# Fitting a nanobody to a nucleotidyltransferase domain

How does a binder cover greasy side chains while also satisfying the polar backbone and charges beside them? That is the problem posed by this site on a polymerase beta nucleotidyltransferase domain-containing protein from Gammaproteobacteria. All structures and binding effects here come from a prediction model, not from laboratory tests.

Target sequence: MANFCVVNPVLLGLKAHQYRLIEEIVLNHACVIHAWLFGSRALGTYRDNSDIDLVLEGDALSLHVIAQLQERLELSSLPFKVDLLIKHKITSQELLTHIETHGIQLK

Starting nanobody: QVQLQESGGGLVQPGGSLTLSCAASGYTSNIIATGWFRQAPGKENEGVAAIDRRTGSTTYADSVKGRFTISRDNAKDTVYLRMNSLKPEDTAIYYCASLIRLPGRPFAVDYWGQGTQVTVSS

Co-folded model of the target and the binder:
Amino acid sequence: MANFCVVNPVLLGLKAHQYRLIEEIVLNHACVIHAWLFGSRALGTYRDNSDIDLVLEGDALSLHVIAQLQERLELSSLPFKVDLLIKHKITSQELLTHIETHGIQLK
Amino acid sequence: QVQLQESGGGLVQPGGSLTLSCAASGYTSNIIATGWFRQAPGKENEGVAAIDRRTGSTTYADSVKGRFTISRDNAKDTVYLRMNSLKPEDTAIYYCASLIRLPGRPFAVDYWGQGTQVTVSS
Repeated sequence: MANFCVVNPVLLGLKAHQYRLIEEIVLNHACVIHAWLFGSRALGTYRDNSDIDLVLEGDALSLHVIAQLQERLELSSLPFKVDLLIKHKITSQELLTHIETHGIQLK
Repeated sequence: QVQLQESGGGLVQPGGSLTLSCAASGYTSNIIATGWFRQAPGKENEGVAAIDRRTGSTTYADSVKGRFTISRDNAKDTVYLRMNSLKPEDTAIYYCASLIRLPGRPFAVDYWGQGTQVTVSS
């Protein structure tokens, strides 16, 4: 069992079944140690069809793992794009500050 | 800590209207979003509507779109759920919950009220 944070996805504008897919595909992956929501859904500027923006942390994460996760998300019933970033590969200090200040931890 | 107090529930005929209120007290400056949830006997808890307290962005369950409206009054730390065209299947205990950013980085948790009964009966 992964240690997920106690956050009801409805409060982030997500339907329960949509969040469950994110849990099953992304958050449950063994390489994902921590995860944060960022972007419009974290800022509260989202619309129904806005992307889901996630930054992932874990020593075993690689671009290959990200590609596998994205393929599973594309094959799922999620109706919108999920953007996946690896935290240690982010070079923009502005983005890192945004995640630290406005991000919402999911795992 | 934050306390949430629901009010406005009651008995109403099909086609009628009710407005629920969720008043927040305590450390309300850290509230990110507030939502309404409902639980009918023998059914799972269902998210009904949510509003971002900072921006006013809203979402609704498909079953209530067009009939229910969520709104906020940040000066009163209160969120409202206006329910129109009520149906017997809307009968449930309605709870409000708020997502609160805890001190420290991007860590948040939800706090829940005690619930208010809405009964739609012919």

Numbering runs sequentially along each chain, without an antibody scheme. The nanobody's three binding loops are CDR1, CDR2 and CDR3. Each variant edits the current lead, the best design so far, and is compared with it.

## CDR3 and the surface around target Leu11

What happens with G35K+T59I+R105N, one edit in each loop? A large loss is predicted, and the model cannot place the binder reliably. Binder Thr59 rests on target Gly13 and Tyr46, while Gly35 only grazes target Leu11, and Arg105 target Glu100. Lysine may crowd the space glycine leaves, but no edit is isolated.

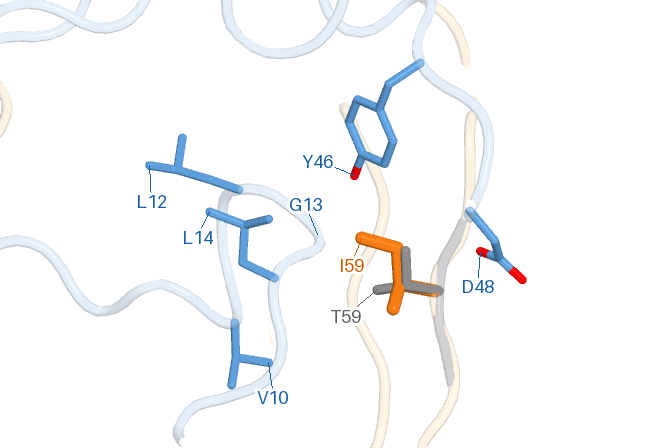
T59I overlaid on the earlier pose near target Val10, Gly13 and Tyr46, with the old side chain gray, the new orange and target residues blue. Throughout, dashed lines are the polar contacts of just the one model drawn; some don't hold up in repeat predictions, and the text doesn't count them.

How does R101F+A108P fare in CDR3? It is predicted to bind far more weakly, with no settled pose. Binder Arg101 hydrogen-bonds to the backbone of target His102 and Gly103, which a phenylalanine side chain cannot do. Ala108 hardly touches the target, though proline could alter the loop.

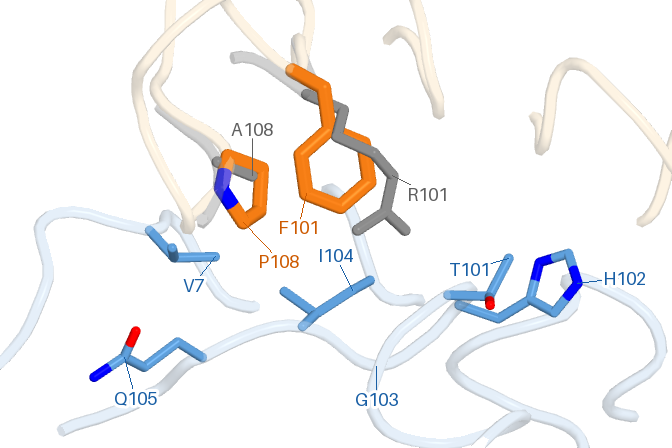
R101F+A108P overlaid on the earlier pose near target His102, Gly103 and Ile104.

What does P106N do alone? This CDR3 edit is predicted to impair binding severely, leaving the pose uncertain. Binder Pro106 lies against target Trp36 and Gly103 and shares a backbone hydrogen bond with target Gln105. In this design, its rigid ring may support that arrangement.

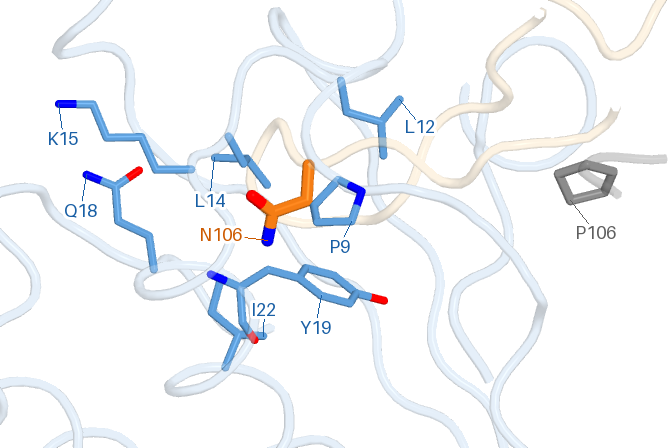
P106N overlaid on the earlier pose, with target Pro9, Leu12 and Lys15.

Does adding a CDR2 edit, as T55E+P106N, change the picture? Again the prediction is a large loss without a dependable pose. Binder Thr55 hydrogen-bonds to the backbone of target Gly44, but P106N already suffices for such a loss, so glutamate remains unjudged.

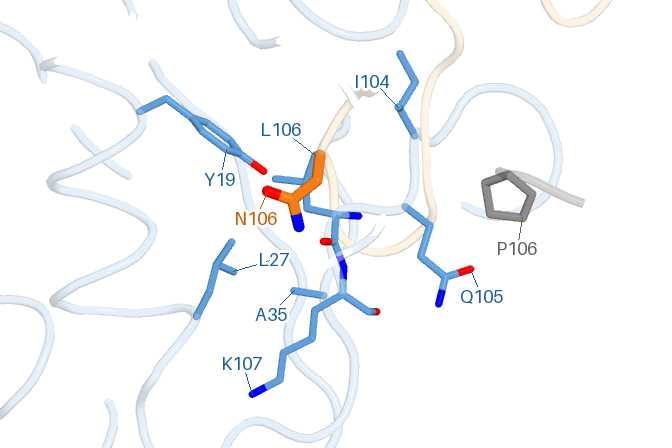
P106N overlaid on the earlier pose, with target Ile104, Gln105 and Leu106.

What about R54N+L99I+R105L, spanning CDR2 and CDR3? Predicted binding is much weaker, and the placement is unclear. Binder Arg54 bonds to the backbone of target Ala42 and Leu43, while Leu99 nestles against target Val7, Leu11 and Leu12. Asparagine's shorter reach or isoleucine's different branching could be responsible.

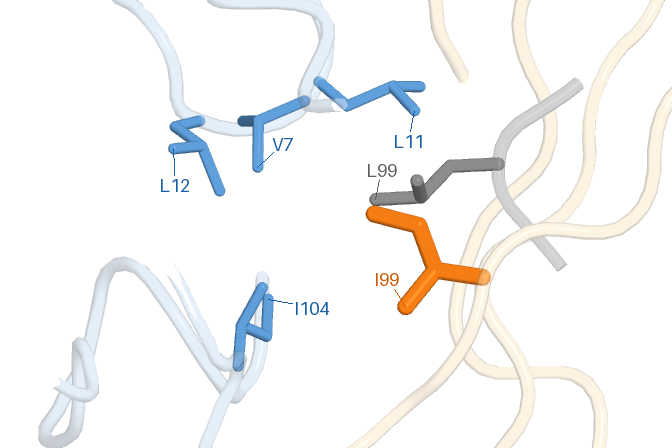
L99I beside target Val7, Leu11 and Leu12.

How does the more hydrophobic D52L+T59M+L99F behave? It brings a large predicted loss and no reliable complex. Binder Asp52 sits against target Gly44, and Thr59 and Leu99 already touch the target, so bulkier replacements may lack room. The starting design remains the current lead.

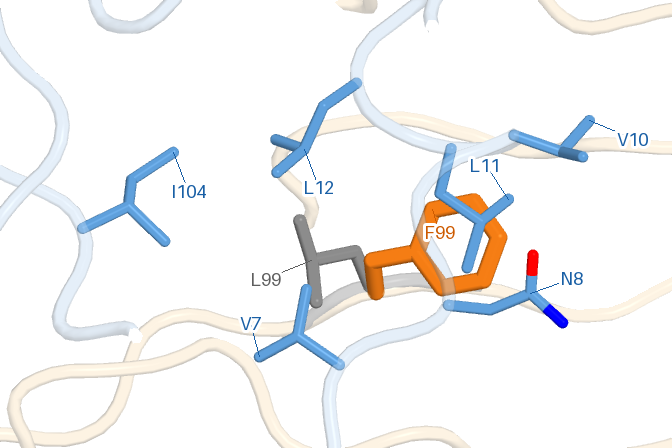
L99F overlaid on the earlier pose near target Val7, Leu11 and Leu12.

## CDR2 and the loop around target Tyr46

What follows from D52T+T55E+R105L? It is predicted to improve binding and becomes the current lead. Binder Thr52 touches target Tyr46 as well as Gly44, Glu55 trades the Gly44 hydrogen bond for contact with target Thr45, and Leu105 stays peripheral. Binder Arg54 loses its contacts, while Ala50 gains target Leu11 and Thr59 gains target Val10. CDR2 may be seated better, though the edits share the credit.

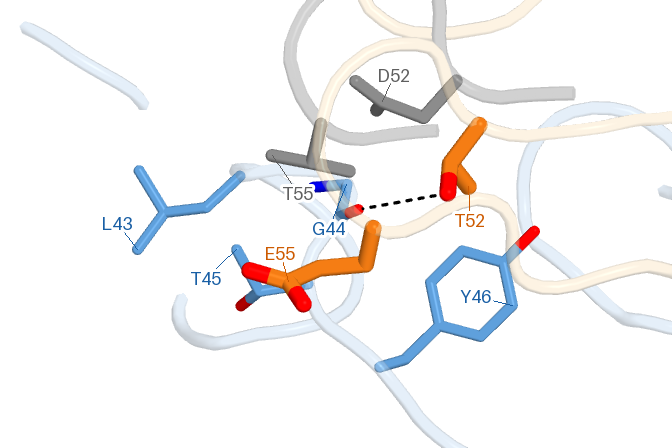
D52T and T55E beside target Gly44, Thr45 and Tyr46.

How is G35F+R101L+P106I, in CDR1 and CDR3, received? The variant is predicted to bind far more weakly and finds no stable placement. Leucine cannot reproduce binder Arg101's hydrogen bonds to the backbone of target Ala42, His102 and Gly103. Gly35 and Pro106 touch the target only lightly, but their replacements could disturb the binder's shape.

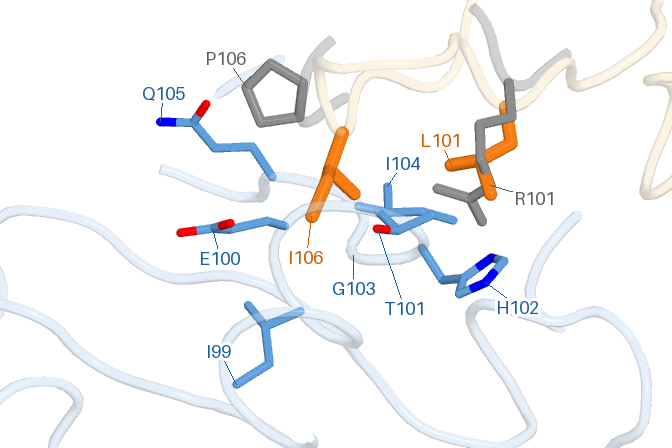
P106I and R101L overlaid on the earlier pose near target Thr101, His102 and Gly103.

And T59I+P106G+F107L, in CDR2 and CDR3? A steep loss is predicted, with the pose unresolved. Binder Thr59 now rests on target Val10 and Gly13, whereas Pro106 and Phe107 merely brush the target. Losing threonine's hydroxyl or loosening CDR3 with glycine could each contribute.

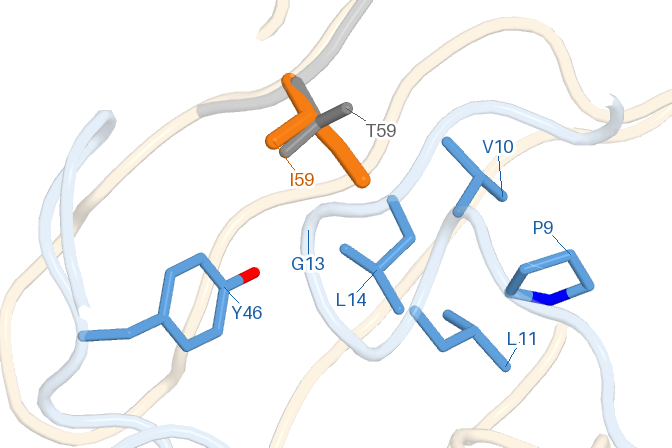
T59I overlaid on the earlier pose near target Val10, Gly13 and Tyr46.

Does swapping isomers in CDR1, with I32L, matter? The result is a predicted gain, and leucine is carried forward. Both side chains skim target Ala42, Leu43 and Ile104, and only isoleucine brushes target Gly44. These contacts do not explain the gain.

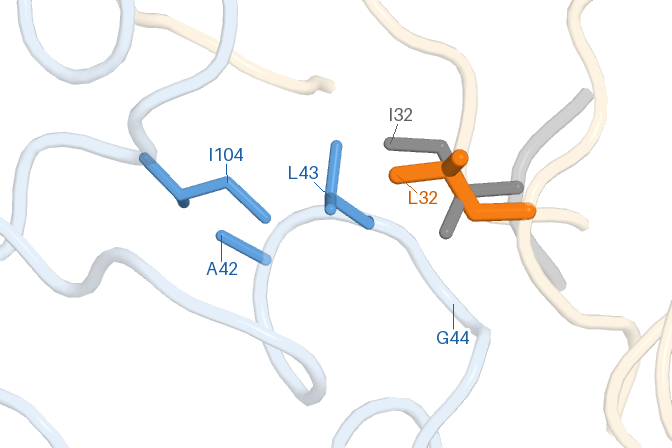
I32L beside target Ala42, Leu43 and Ile104.

What does a negative charge in CDR2, S57D, bring? It is predicted to impair binding greatly, and no trustworthy pose emerges. Binder Ser57 hydrogen-bonds to the backbone of target Tyr46. Aspartate lacks a hydroxyl to donate such a bond and may also be repelled by nearby target Asp48.

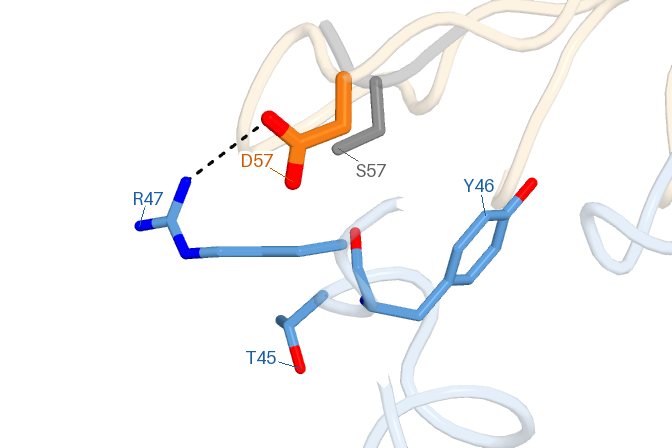
S57D beside target Thr45, Tyr46 and Arg47.

What if the same position changes through S57T+F107A? This variant is predicted to bind more tightly and becomes the current lead. Binder Thr57 keeps the Tyr46 hydrogen bond and also presses against target Tyr46, Arg47 and Asp48, while binder Glu55 gains a salt bridge to Arg47. In CDR3, Ala107 gives up phenylalanine's backbone bond to target Gly103 and contact with target Gln105, and Pro106 loses packing. A closer CDR2 fit plausibly outweighs this, but neither edit is isolated.

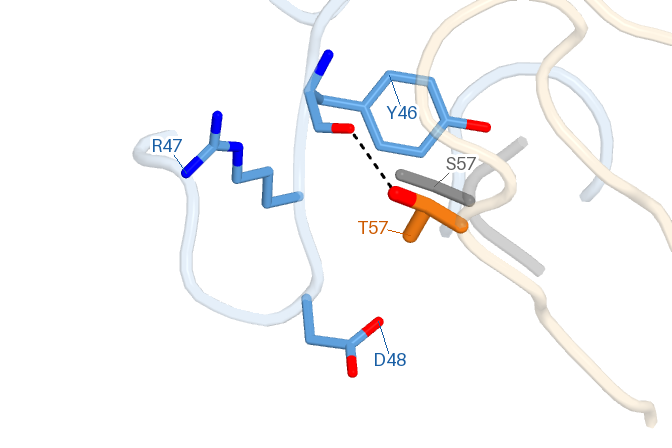
S57T beside target Tyr46, Arg47 and Asp48.

## CDR1 and its neighbouring loops

How does T34I in CDR1 turn out? The predicted loss is large, with no convincing pose. Binder Thr34 scarcely reaches target Leu11, so contacts offer little explanation. Threonine may instead help shape the nanobody itself.

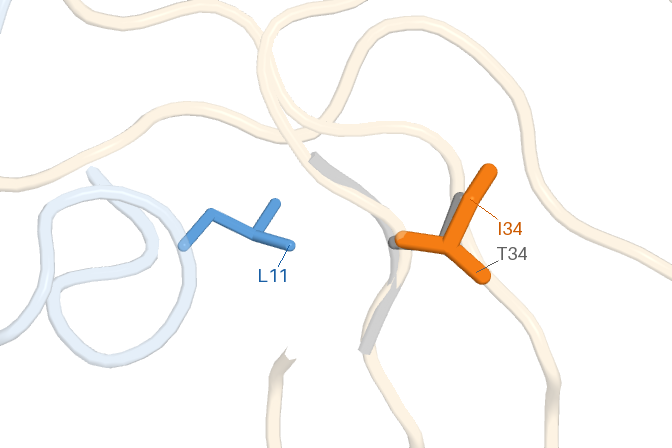
T34I overlaid on the earlier pose near target Leu11.

What comes of T59Y+A97F+P106N, in CDR2 and CDR3? Binding is predicted to be much weaker, and the pose is indeterminate. Aromatic rings replace binder Thr59, against target Val10 and Gly13, and Ala97, at the edge of target Leu11. Crowding is plausible, while the effect of replacing the lightly engaged Pro106 cannot be separated.

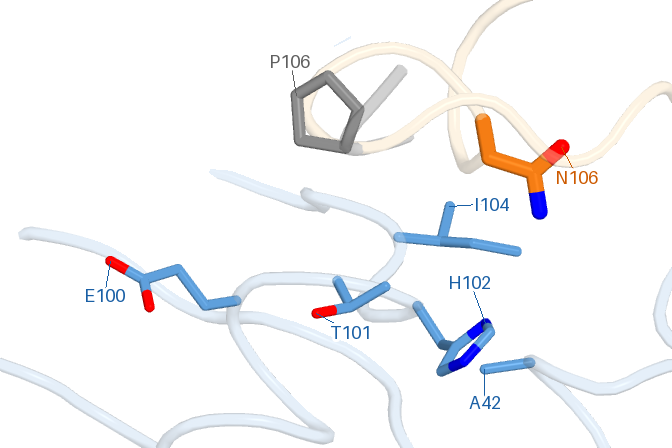
P106N overlaid on the earlier pose near target Glu100, Thr101 and His102.

How does a ring in CDR1, L32Y, compare? It is predicted to impair binding sharply. Binder Leu32 now leans on target Leu43, whereas tyrosine bonds to the backbone of target Arg41 and touches Ala42, Gly44 and Ile104. Meanwhile, binder Glu55 loses its salt bridge and Thr57 its hydrogen bond. The ring seems to win local contacts at CDR2's expense.

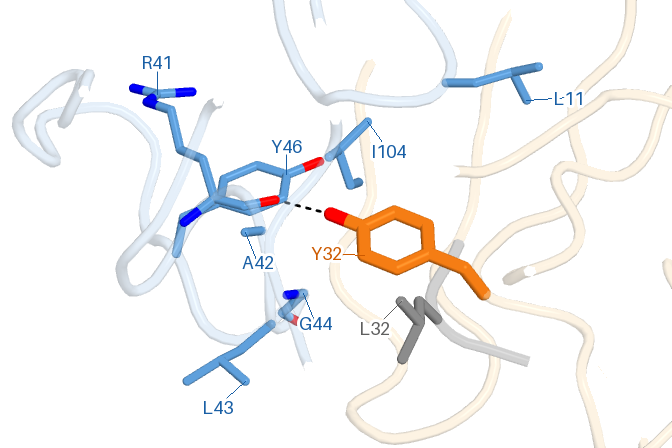
L32Y beside target Arg41, Ala42, Gly44 and Ile104.

What does E55G+A107F do to CDR2 and CDR3? It gives a large predicted loss. Glycine abandons binder Glu55's contact with target Thr45 and salt bridge to Arg47, while Phe107 only brushes the target. CDR3 regains hydrogen bonds to target Gly103 and Gln105, but binder Ala50 and Thr59 lose target Leu11 and Val10. This suggests that CDR2's grip counts for more.

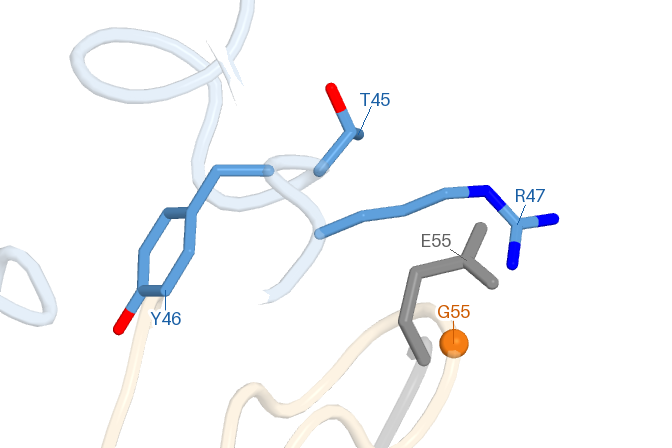
E55G beside target Thr45, Tyr46 and Arg47.

Where does L32F+R101Q+D110S, in CDR1 and CDR3, lead? The variant is predicted to bind far more weakly, in a shifted pose. Binder Phe32 spreads over target Ala42, Leu43, Gly44 and Ile104. Gln101 keeps arginine's backbone bonds but not its packing against target His102, and Ser110 loses aspartate's bond to target Asn8. CDR2 finds other contacts, yet the Glu55 salt bridge and Thr57's Tyr46 bond vanish, as with L32Y, again implicating the ring.

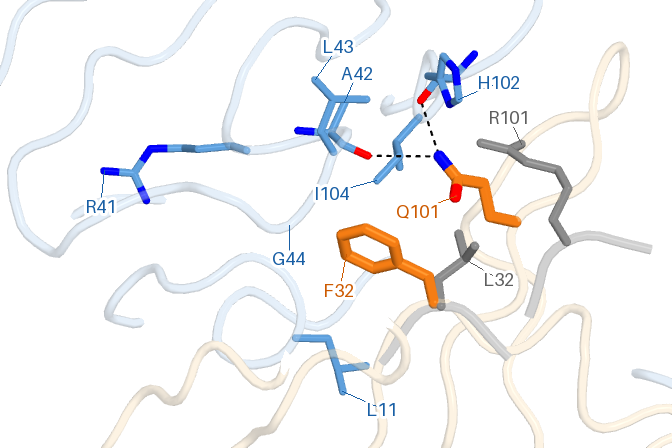
L32F and R101Q near target Ala42, Leu43 and His102, with the old binder overlaid on the new pose.

How does A33T+P106N+A108P, also in CDR1 and CDR3, perform? It is predicted to improve binding and becomes the current lead. Binder Ala33 only grazes target Leu11, but threonine packs against it and bonds to its backbone, a plausible though unisolated source of the gain. Pro108 keeps alanine's contact with target Ile104. Asn106 may be tolerated now because Pro106 had already lost its close contacts, so an edit's effect can depend on its background.

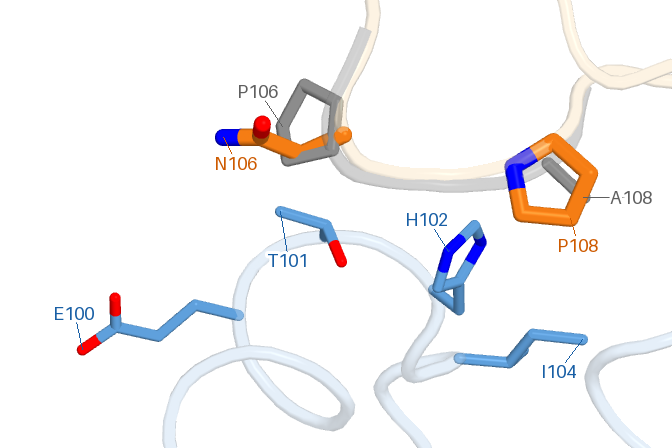
P106N and A108P beside target Glu100, Thr101, His102 and Ile104.

## What this target wants

The best design carries I32L+A33T+D52T+T55E+S57T+R105L+P106N+F107A+A108P. It has a confidently modelled interface and is predicted to bind far more tightly than the start.

Final nanobody: QVQLQESGGGLVQPGGSLTLSCAASGYTSNILTTGWFRQAPGKENEGVAAITRREGTTTYADSVKGRFTISRDNAKDTVYLRMNSLKPEDTAIYYCASLIRLPGLNAPVDYWGQGTQVTVSS

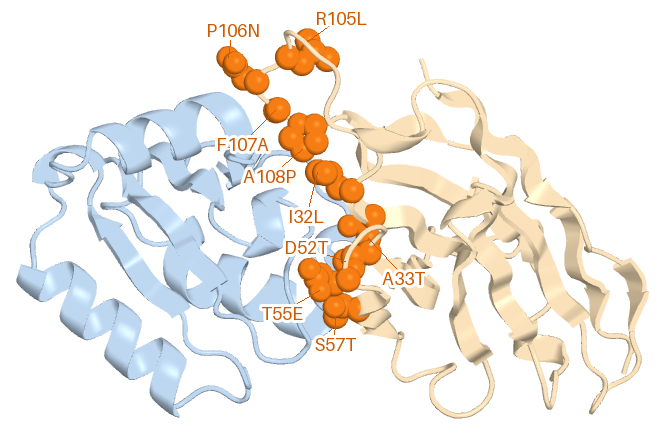
The final complex, with the target pale blue, the binder pale orange and changed side chains as orange spheres.

The predictions favor covering target Val10 and Leu11 with binder Phe37, Ala50 and Leu99, flanked by compact threonines at 33 and 59. Along the target's Thr45–Asp48 loop, they favor threonines at binder 52 and 57, the latter bonding to backbone, and glutamate at 55 facing Arg47.

Binder Leu32 supplies an aliphatic contact with target Leu43, and Pro108 one with Ile104. Binder Arg101 provides a long hydrogen-bond donor beside target His102, while Asp62 and Asp110 pair with target Lys15 and Asn8.

The predictions disfavor aromatic rings at binder 32, isoleucine at 34 and aspartate at 57. Bulkier residues at 35, 59 and 97, and hydrophobic ones at 101, also look risky, though they appear only in combinations. Above all, the predictions favor edits that preserve CDR2's hold on the Tyr46 loop over those that add contacts elsewhere at its expense.